# Minibinder design against a Chlorella Rieske domain-containing protein

Target sequence: MIAASLRPSPVCAGSRPSRRTSLRVQAVWTGTGVKDFDLGSAGGKKVVEIGGQRILLATANGEVKAVSNKCPHLGLPLVGKTALLQGEVANGCVTCPAHGSKFDLSTGEPVGEWIPKMPSLPFVGKIGDTPKPLPTFEARVGASGEIEVNV

Starting binder: QPGFSVEIEEDDEGEYVVAVASKLMAKYVKEYLRQVLGLEPEMRFKDEVEGRPRYLLKVRGLKEVDVEPEQQKKNLELILKPMDKELRKRQ

Predicted starting complex, target first:
């Protein structure tokens, strides 16, 4: 009997979106300087900068999540420098303080109504009325208790 | 130089200033700053560059929004380009 190798035959011809490259995973685990235990003491959210990116560390469902701190709507910070520009982290989501978009911290997907606080301006309507996902990054707690992010 | 051109400059005190080519565009920038960003422009004044007037809005807090200047300019252009186009149609 020929055991036809049922290794996954190539998926249907032409159906893969891959650019056929030897893709190089450039993700590097980088220490954040923030300990898991201390993140909880900081109210469950902290912004760090890694490689020129502002990354929001948040506690969701007992786990550390890492997302871009840049809201995909207009690029405003999810957690800003002033008390009035602090995005709420609750129920596994972060809410942008500017226009109210909410994102699942595990998937980055928008949840609920998109930009509910955004006014409709004359001639242009609501700017950026197309929902966009928030970039996410893998996070882990290293042996020392330091949060590490794979960017 | 387009009639809707917008520039973001830093003044001698380190505060951001938004410069536009007309009073009407300054009104719409002010509306954007208030309604979209939750900021209040503090003062309005005028200067001249290459024989053309500019209308200036000093914007406390725009620097603290922590958005790259190129992104800020793009966001402003999303508002001003359609308005300039509509105003040109009416003239």
């Amino acid at each position: 009997m020929i055991a036809a190798s049922l290794r996954p035959s190539p998926v249907c011809a032409g159906s893969r979106p891959s650019r056929r490259t030897s893709l190089r995973v450039q993700a590097v685990w980088t220490g954040t300087g923030v300990k898991d235990f201390d993140l909880g003491s900081a109210g469950g959210k902290k912004v760090v900068e890694i490689g020129g990116q502002r990354i929001l560390l948040a506690t969701a469902n007992g786990e550390v999540k890492a997302v871009s701190n840049k809201c995909p709507h207009l690029g405003l910070p999810l957690v800003g420098k002033t008390a009035l520009l602090q995005g709420e982290v609750a129920n596994g989501c972060v809410t942008c303080p500017a226009h109210g978009s909410k994102f699942d911290l595990s998937t980055g997907e928008p949840v609920g109504e998109w930009i509910p606080k955004m006014p409709s301006l004359p001639f242009v309507g609501k700017i950026g009325d197309t929902p966009k996902p928030l970039p996410t990054f893998e996070a882990r707690v290293g042996a020392s208790g330091e949060i590490e992010v794979n960017v | 130089q387009p009639g809707f051109s917008v520039e973001i400059e830093e003044d001698d005190e380190g505060e951001y200033v938004v410069a536009v080519a007309s009073k009407l565009m300054a009104k719409y920038v002010k509306e954007y700053l208030r309604q979209v960003l939750g900021l209040e422009p503090e003062m309005r004044f005028k200067d001249e560059v290459e024989g053309r007037p500019r209308y200036l809005l000093k914007v406390r807090g725009l620097k603290e929004v922590d958005v790259e200047p190129e992104q800020q300019k793009k966001n402003l252009e999303l508002i001003l380009k359609p308005m300039d186009k509509e105003l040109r149609k009416r003239q």

All complexes here were modeled, and the binding outcomes drawn from them are predictions, not measurements.

## The binder's second helix

The first candidate changed binder methionine 83 to phenylalanine, at a position that rested against the target's Phe123. It scored below the starting design. The model could not place it reliably, so its contacts were unknown; a rigid ring may have fitted less easily than flexible methionine.

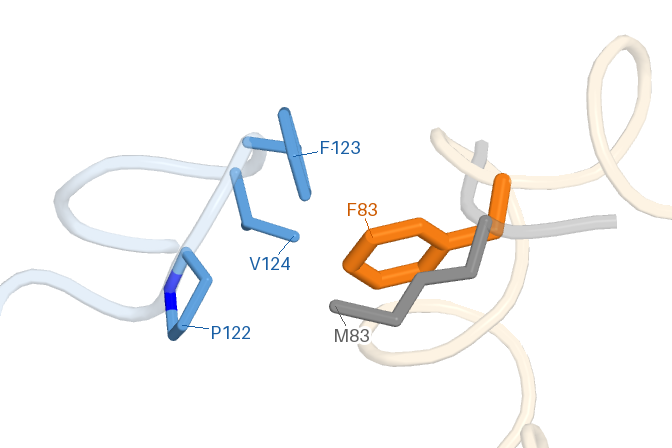
Methionine 83 to phenylalanine near target Pro122, Phe123 and Val124, with the old side chain gray, the new one orange and target residues blue. These views use one predicted model apiece and draw its polar contacts as dashes; the discussion ignores those that don't recur across predictions.

Next came asparagine 75 to tyrosine. The binder's Asn75 lay against target Leu74 and hydrogen-bonded to its backbone. By the model, this candidate was less likely to bind, and its pose was uncertain. Tyrosine was probably too long to reproduce the small amide's bond.

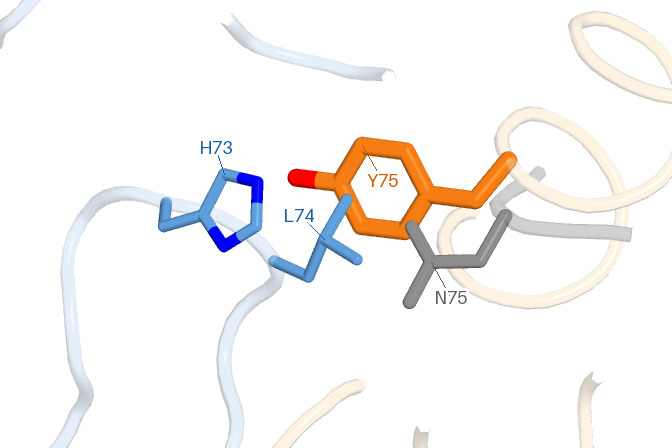
Asparagine 75 to tyrosine beside target His73 and Leu74.

## The binder loop facing target Leu76

Two conservative loop mutations were paired: glutamate 50 to aspartate and valine 65 to isoleucine. Glu50 had no lasting target contact, and Val65 only grazed target Leu76 and Pro77. The candidate scored level with the starting design, which remained the current lead. Asp50 stayed clear of the target, and Ile65 still only brushed the same residues.

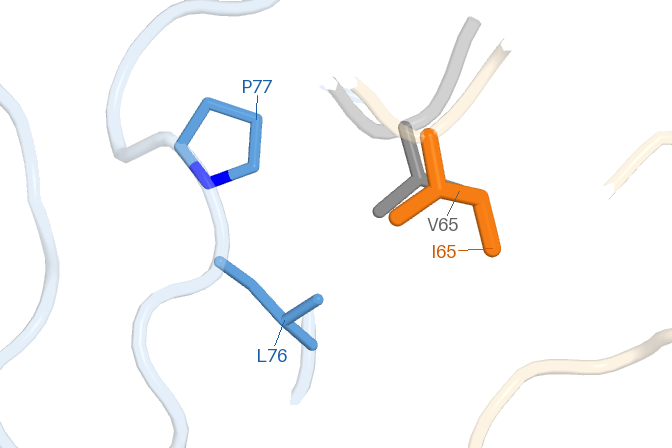
Valine 65 to isoleucine near target Leu76 and Pro77.

Another candidate combined valine 67 to isoleucine with isoleucine 79 to methionine. Val67 leaned on target Leu76, while Ile79, in the second helix, met target Leu121 and Ile127. The model rated it far more likely to bind, and it became the current lead. Ile67 kept Leu76, and Met79 kept Leu121 but left Ile127. In the binder's first helix, Tyr32 picked up Ile127 and Val36 reached Leu121. The hydrophobic surfaces may have meshed better, though neither mutation was tested alone.

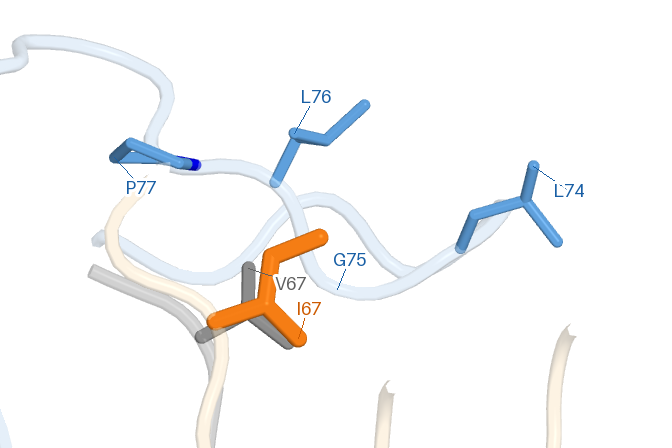
Valine 67 to isoleucine beside target Leu74, Gly75, Leu76 and Pro77.

## Across the two hydrophobic patches

In the first helix, where the binder touched target Pro122, tyrosine 28 to histidine was tried. It scored below the current lead. His28 still lay against the proline, so the contacts did not explain the drop.

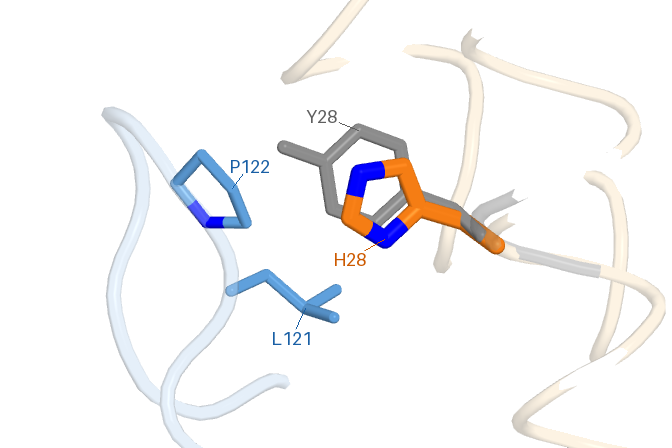
Tyrosine 28 to histidine near target Leu121 and Pro122, with the old binder laid onto the new pose.

Isoleucine 67 to tryptophan came with glutamate 86 to leucine. The original side chains contacted target Leu76 and Phe123, respectively. This candidate fell far below the current lead, and no dependable pose emerged. Tryptophan may have crowded the loop, but removing the helix's charged glutamate could also have mattered.

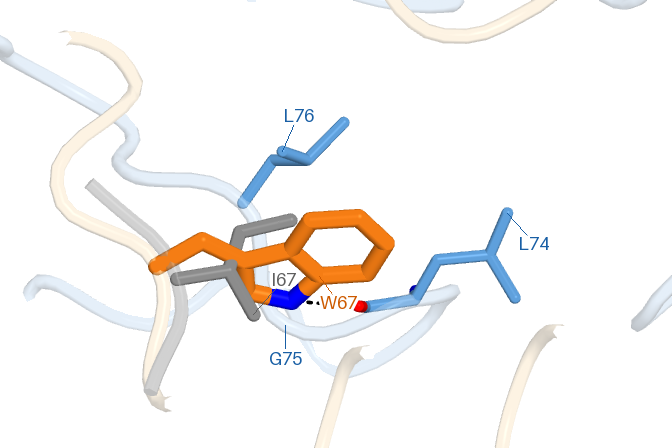
Isoleucine 67 to tryptophan near target Leu74, Gly75 and Leu76.

The following pair was leucine 37 to glutamine and methionine 83 to valine, at binder positions that covered target Leu76 and Phe123. By the model, binding became less likely. Polar Gln37 had no consistent target contact, while Val83 still reached Phe123. Binder Tyr28 also lost target Pro122, and binder Pro82 lost target Val124. Thinner hydrophobic coverage was a plausible cause, with either mutation possibly responsible.

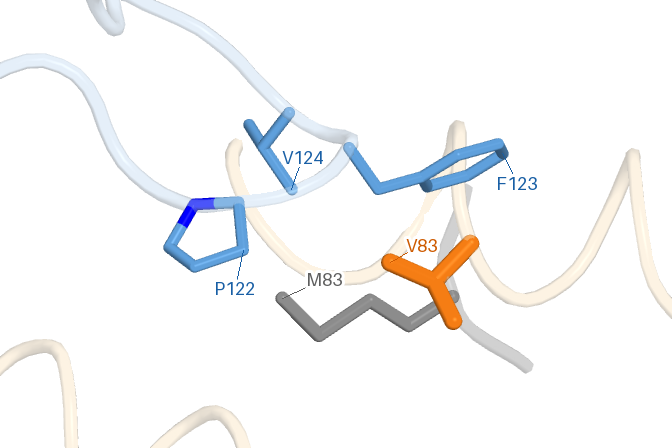
Methionine 83 to valine near target Pro122, Phe123 and Val124.

Tyrosine 28 to valine was then combined with aspartate 66 to glycine. Tyr28 sat on target Pro122, and the loop's Asp66 formed a salt bridge with target Arg54. The candidate scored below the current lead. Val28 met Val124, which binder Pro82 no longer touched, and Gly66 merely skimmed target Gly75 and Pro77. Binder Glu31, Tyr32 and Val36 gained contacts with target Pro122, Leu121 and Pro119, respectively. These apparently did not offset the loss of the salt bridge, the aromatic ring, or both.

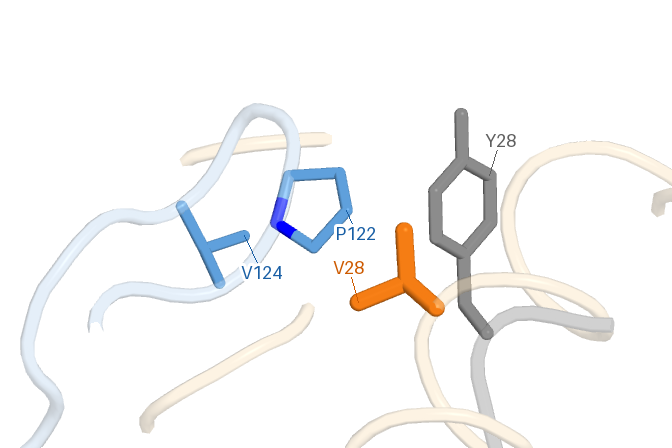
Tyrosine 28 to valine near target Pro122 and Val124.

## Around target Leu74 and Leu76

One candidate carried asparagine 75 to glutamine and leucine 78 to valine. Asn75 bonded to the backbone of target Leu74, whereas Leu78 only lightly touched target Leu74 and Ile127. It scored far below the current lead, without a trustworthy pose. Like tyrosine, glutamine may have been too long for that bond, although valine's poorer fit to helices could have contributed.

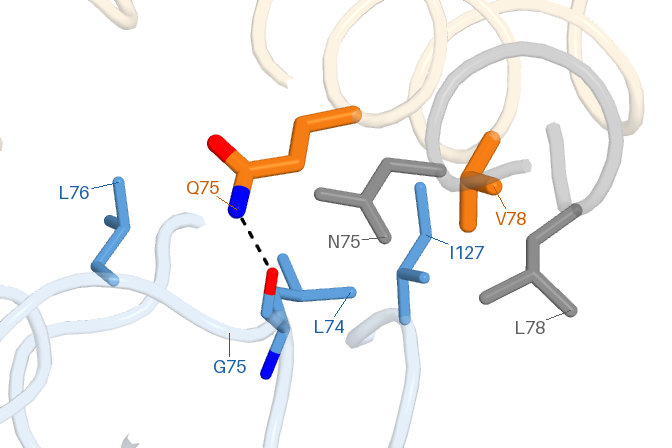
Asparagine 75 to glutamine and leucine 78 to valine near target Leu74, Gly75, Leu76 and Ile127.

Valine 65 to leucine altered a binder loop residue that by now rested on target Leu76. This candidate was far more likely to bind, by the model, and took over as the current lead. Leu65 kept that contact, while binder Met79 replaced Pro82 against target Val124. Leucine branches farther from the backbone than valine or isoleucine, which may have suited this surface, though isoleucine had been tried in a different background.

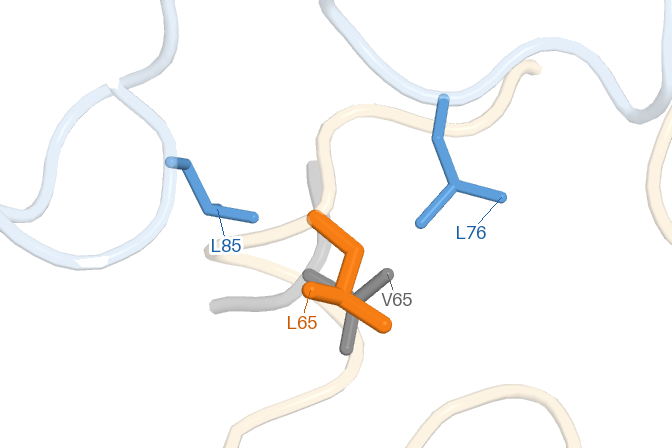
Valine 65 to leucine near target Leu76 and Leu85.

## The helices along the target's loops

Tyrosine 28 to histidine was repeated on the new current lead, where the tyrosine still touched target Pro122. This time the candidate scored about level and was not kept. His28 held the proline, binder Tyr32 gained target Leu121, binder Ile67 gained target Gly75, and target Val124 passed from Met79 back to Pro82. The cost of the smaller ring seemed to depend on the rest of the binder.

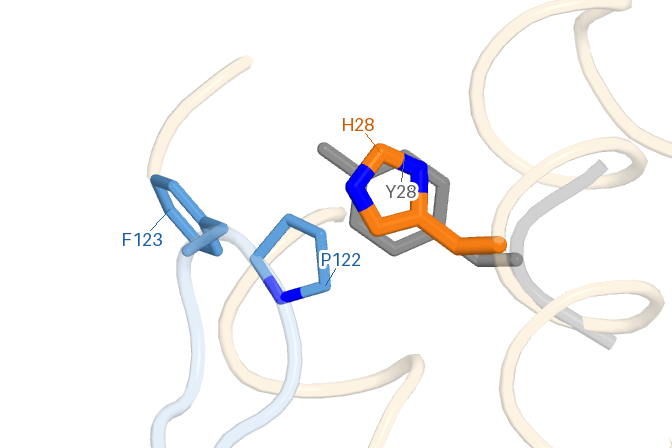
Tyrosine 28 to histidine near target Pro122 and Phe123.

Glutamine 71 to leucine and methionine 83 to tryptophan both altered the second helix. Gln71 hydrogen-bonded to target Lys70 and lay against it, Leu74 and Gly75; Met83 contacted target Phe123. The model found the candidate far less likely to bind and gave no reliable pose. Leucine could not make the side-chain hydrogen bond, and tryptophan repeated the aromatic bulk tried earlier at 83. Either could have been costly.

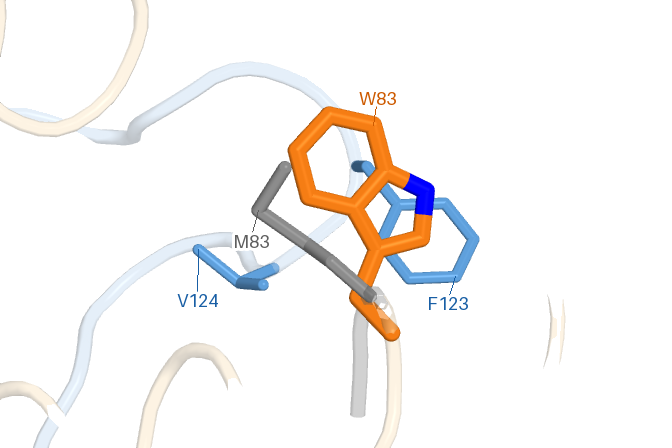
Methionine 83 to tryptophan near target Phe123 and Val124, with the variant laid onto the earlier design's pose.

Glutamine 35 to tryptophan accompanied glutamine 71 to tryptophan. Gln35, in the first helix, touched target Pro119 and Leu121, and Gln71 had its contacts with target Lys70, Leu74 and Gly75. The result was far below the current lead. Its placement was uncertain, but the large rings may have obstructed the interface, and position 71 again lacked its amide.

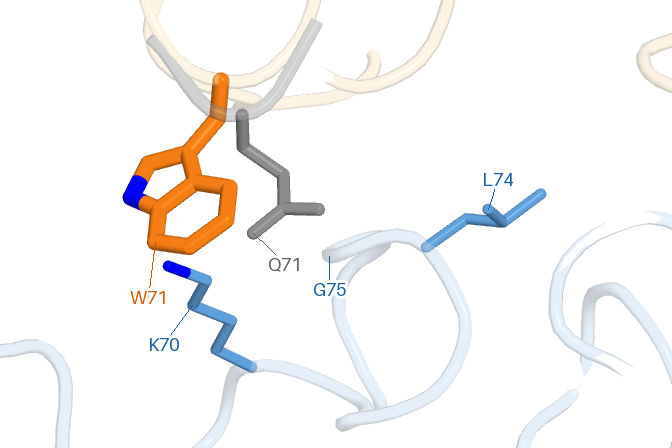
Glutamine 71 to tryptophan near target Lys70, Leu74 and Gly75, with the variant laid onto the earlier design's pose.

## The binder's strands and the helix near target His99

Valine 18 to threonine placed a hydroxyl in the binder's second strand, at a site without steady target contact. It scored above the current lead and replaced it. Thr18 also stayed off the target, but the pose shifted. Binder Tyr32 left target Ile127, settled against His99 and Met118, and hydrogen-bonded to His99. Binder Val36 lost its backbone bond to His99, and Gln35 lost target Leu121. The benefit was presumably indirect, and the contacts did not show how threonine caused the shift.

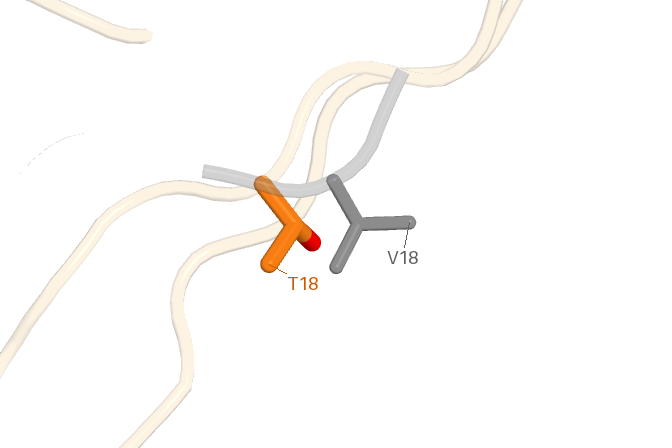
Valine 18 to threonine, with the old binder laid onto the new pose and no target residue close enough to draw.

Tyrosine 32 to serine was paired with leucine 87 to methionine. Tyr32 bonded to target His99 and nestled against His99, Met118 and Pro119, while Leu87 touched target Phe123. By the model, binding was far less likely. Met87 retained Phe123, but Ser32 had no stable contact. Binder Val36, Glu64 and Leu65 lost their hold on target Pro119, Thr82 and Leu84, respectively. New contacts from binder Tyr28, Asp66 and Gln71 to target Leu121, Arg54 and Lys70 did not compensate. Losing tyrosine's ring and reach seemed the likelier cause, though it was not isolated.

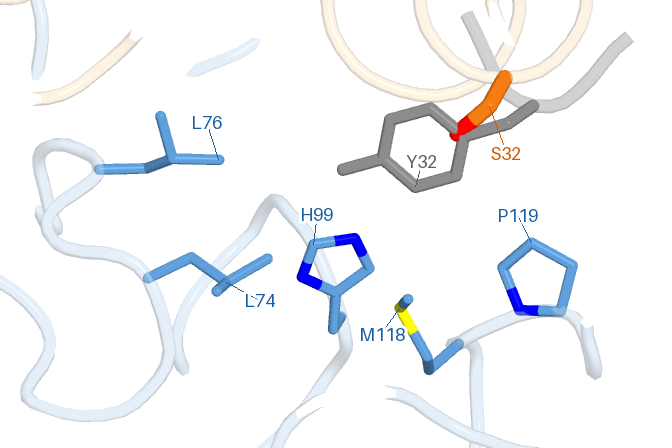
Tyrosine 32 to serine near target Leu74, Leu76, His99, Met118 and Pro119.

Glutamate 48 to isoleucine changed a third-strand residue with no regular target contact. The candidate scored much the same as the current lead and was set aside. Ile48 likewise stayed away. Binder Gln71 gained a bond to target Lys70 and Met83 reached target Leu121, while binder Glu64 lost target Thr82 and Asp66 lost target Gly80. These exchanges may have roughly canceled.

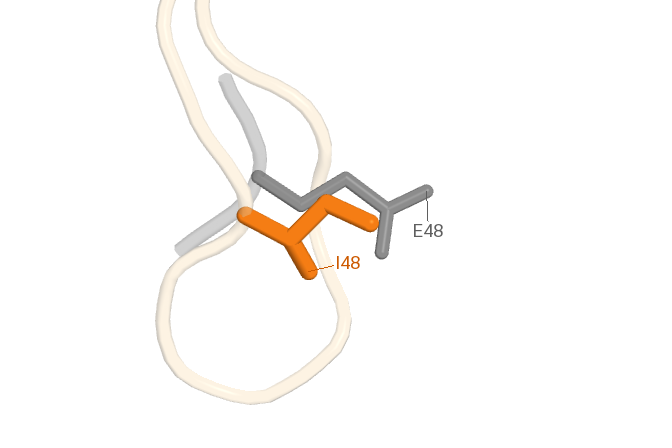
Glutamate 48 to isoleucine, with no target residue near enough to draw.

## The complete interface

The best design carried valine 18 to threonine, valine 65 to leucine, valine 67 to isoleucine and isoleucine 79 to methionine. It scored far above the start, with a confidently predicted interface.

Final binder: QPGFSVEIEEDDEGEYVTAVASKLMAKYVKEYLRQVLGLEPEMRFKDEVEGRPRYLLKVRGLKELDIEPEQQKKNLELMLKPMDKELRKRQ

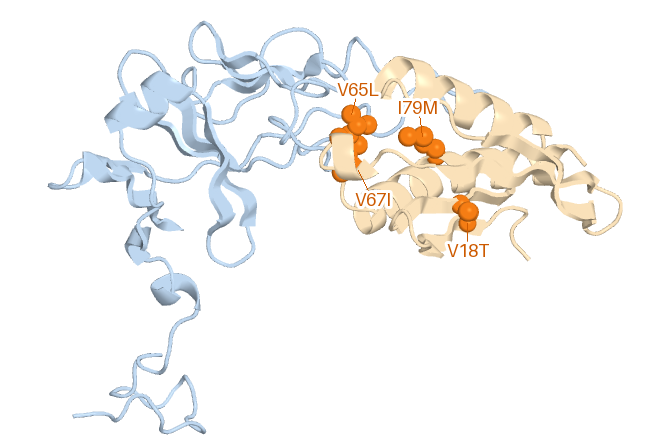
The whole final complex, with the target pale blue, the binder pale orange and side chains that differ from the start as orange spheres.

The predictions favored medium-sized hydrophobic side chains against this target's loops: binder Leu65 on target Leu84 and Leu85, Ile67 on Leu76 and Pro77, Met79 on Leu121, and Met83 on Pro122. Binder Tyr28 also covered Pro122, Pro82 met Val124, and Glu86, Leu87 and Arg90 flanked Phe123. Near target His99, the model favored a side chain able both to pack and to hydrogen-bond, as Tyr32 did, with Val36 alongside.

Polar partners completed the modeled fit. The amides of binder Gln71 and Asn75 bonded to the backbone of target Leu74, acidic Asp66 paired with target Arg54 and Lys81, and Glu64 made a backbone hydrogen bond with target Thr82. The predictions argued against aromatic rings at binder positions 75 and 83. With less certainty, because the mutations came in pairs, they also disfavored tryptophan at 35, 67 or 71, glutamine at 37 or 75, and trimming away the side chains of Tyr32 or Asp66.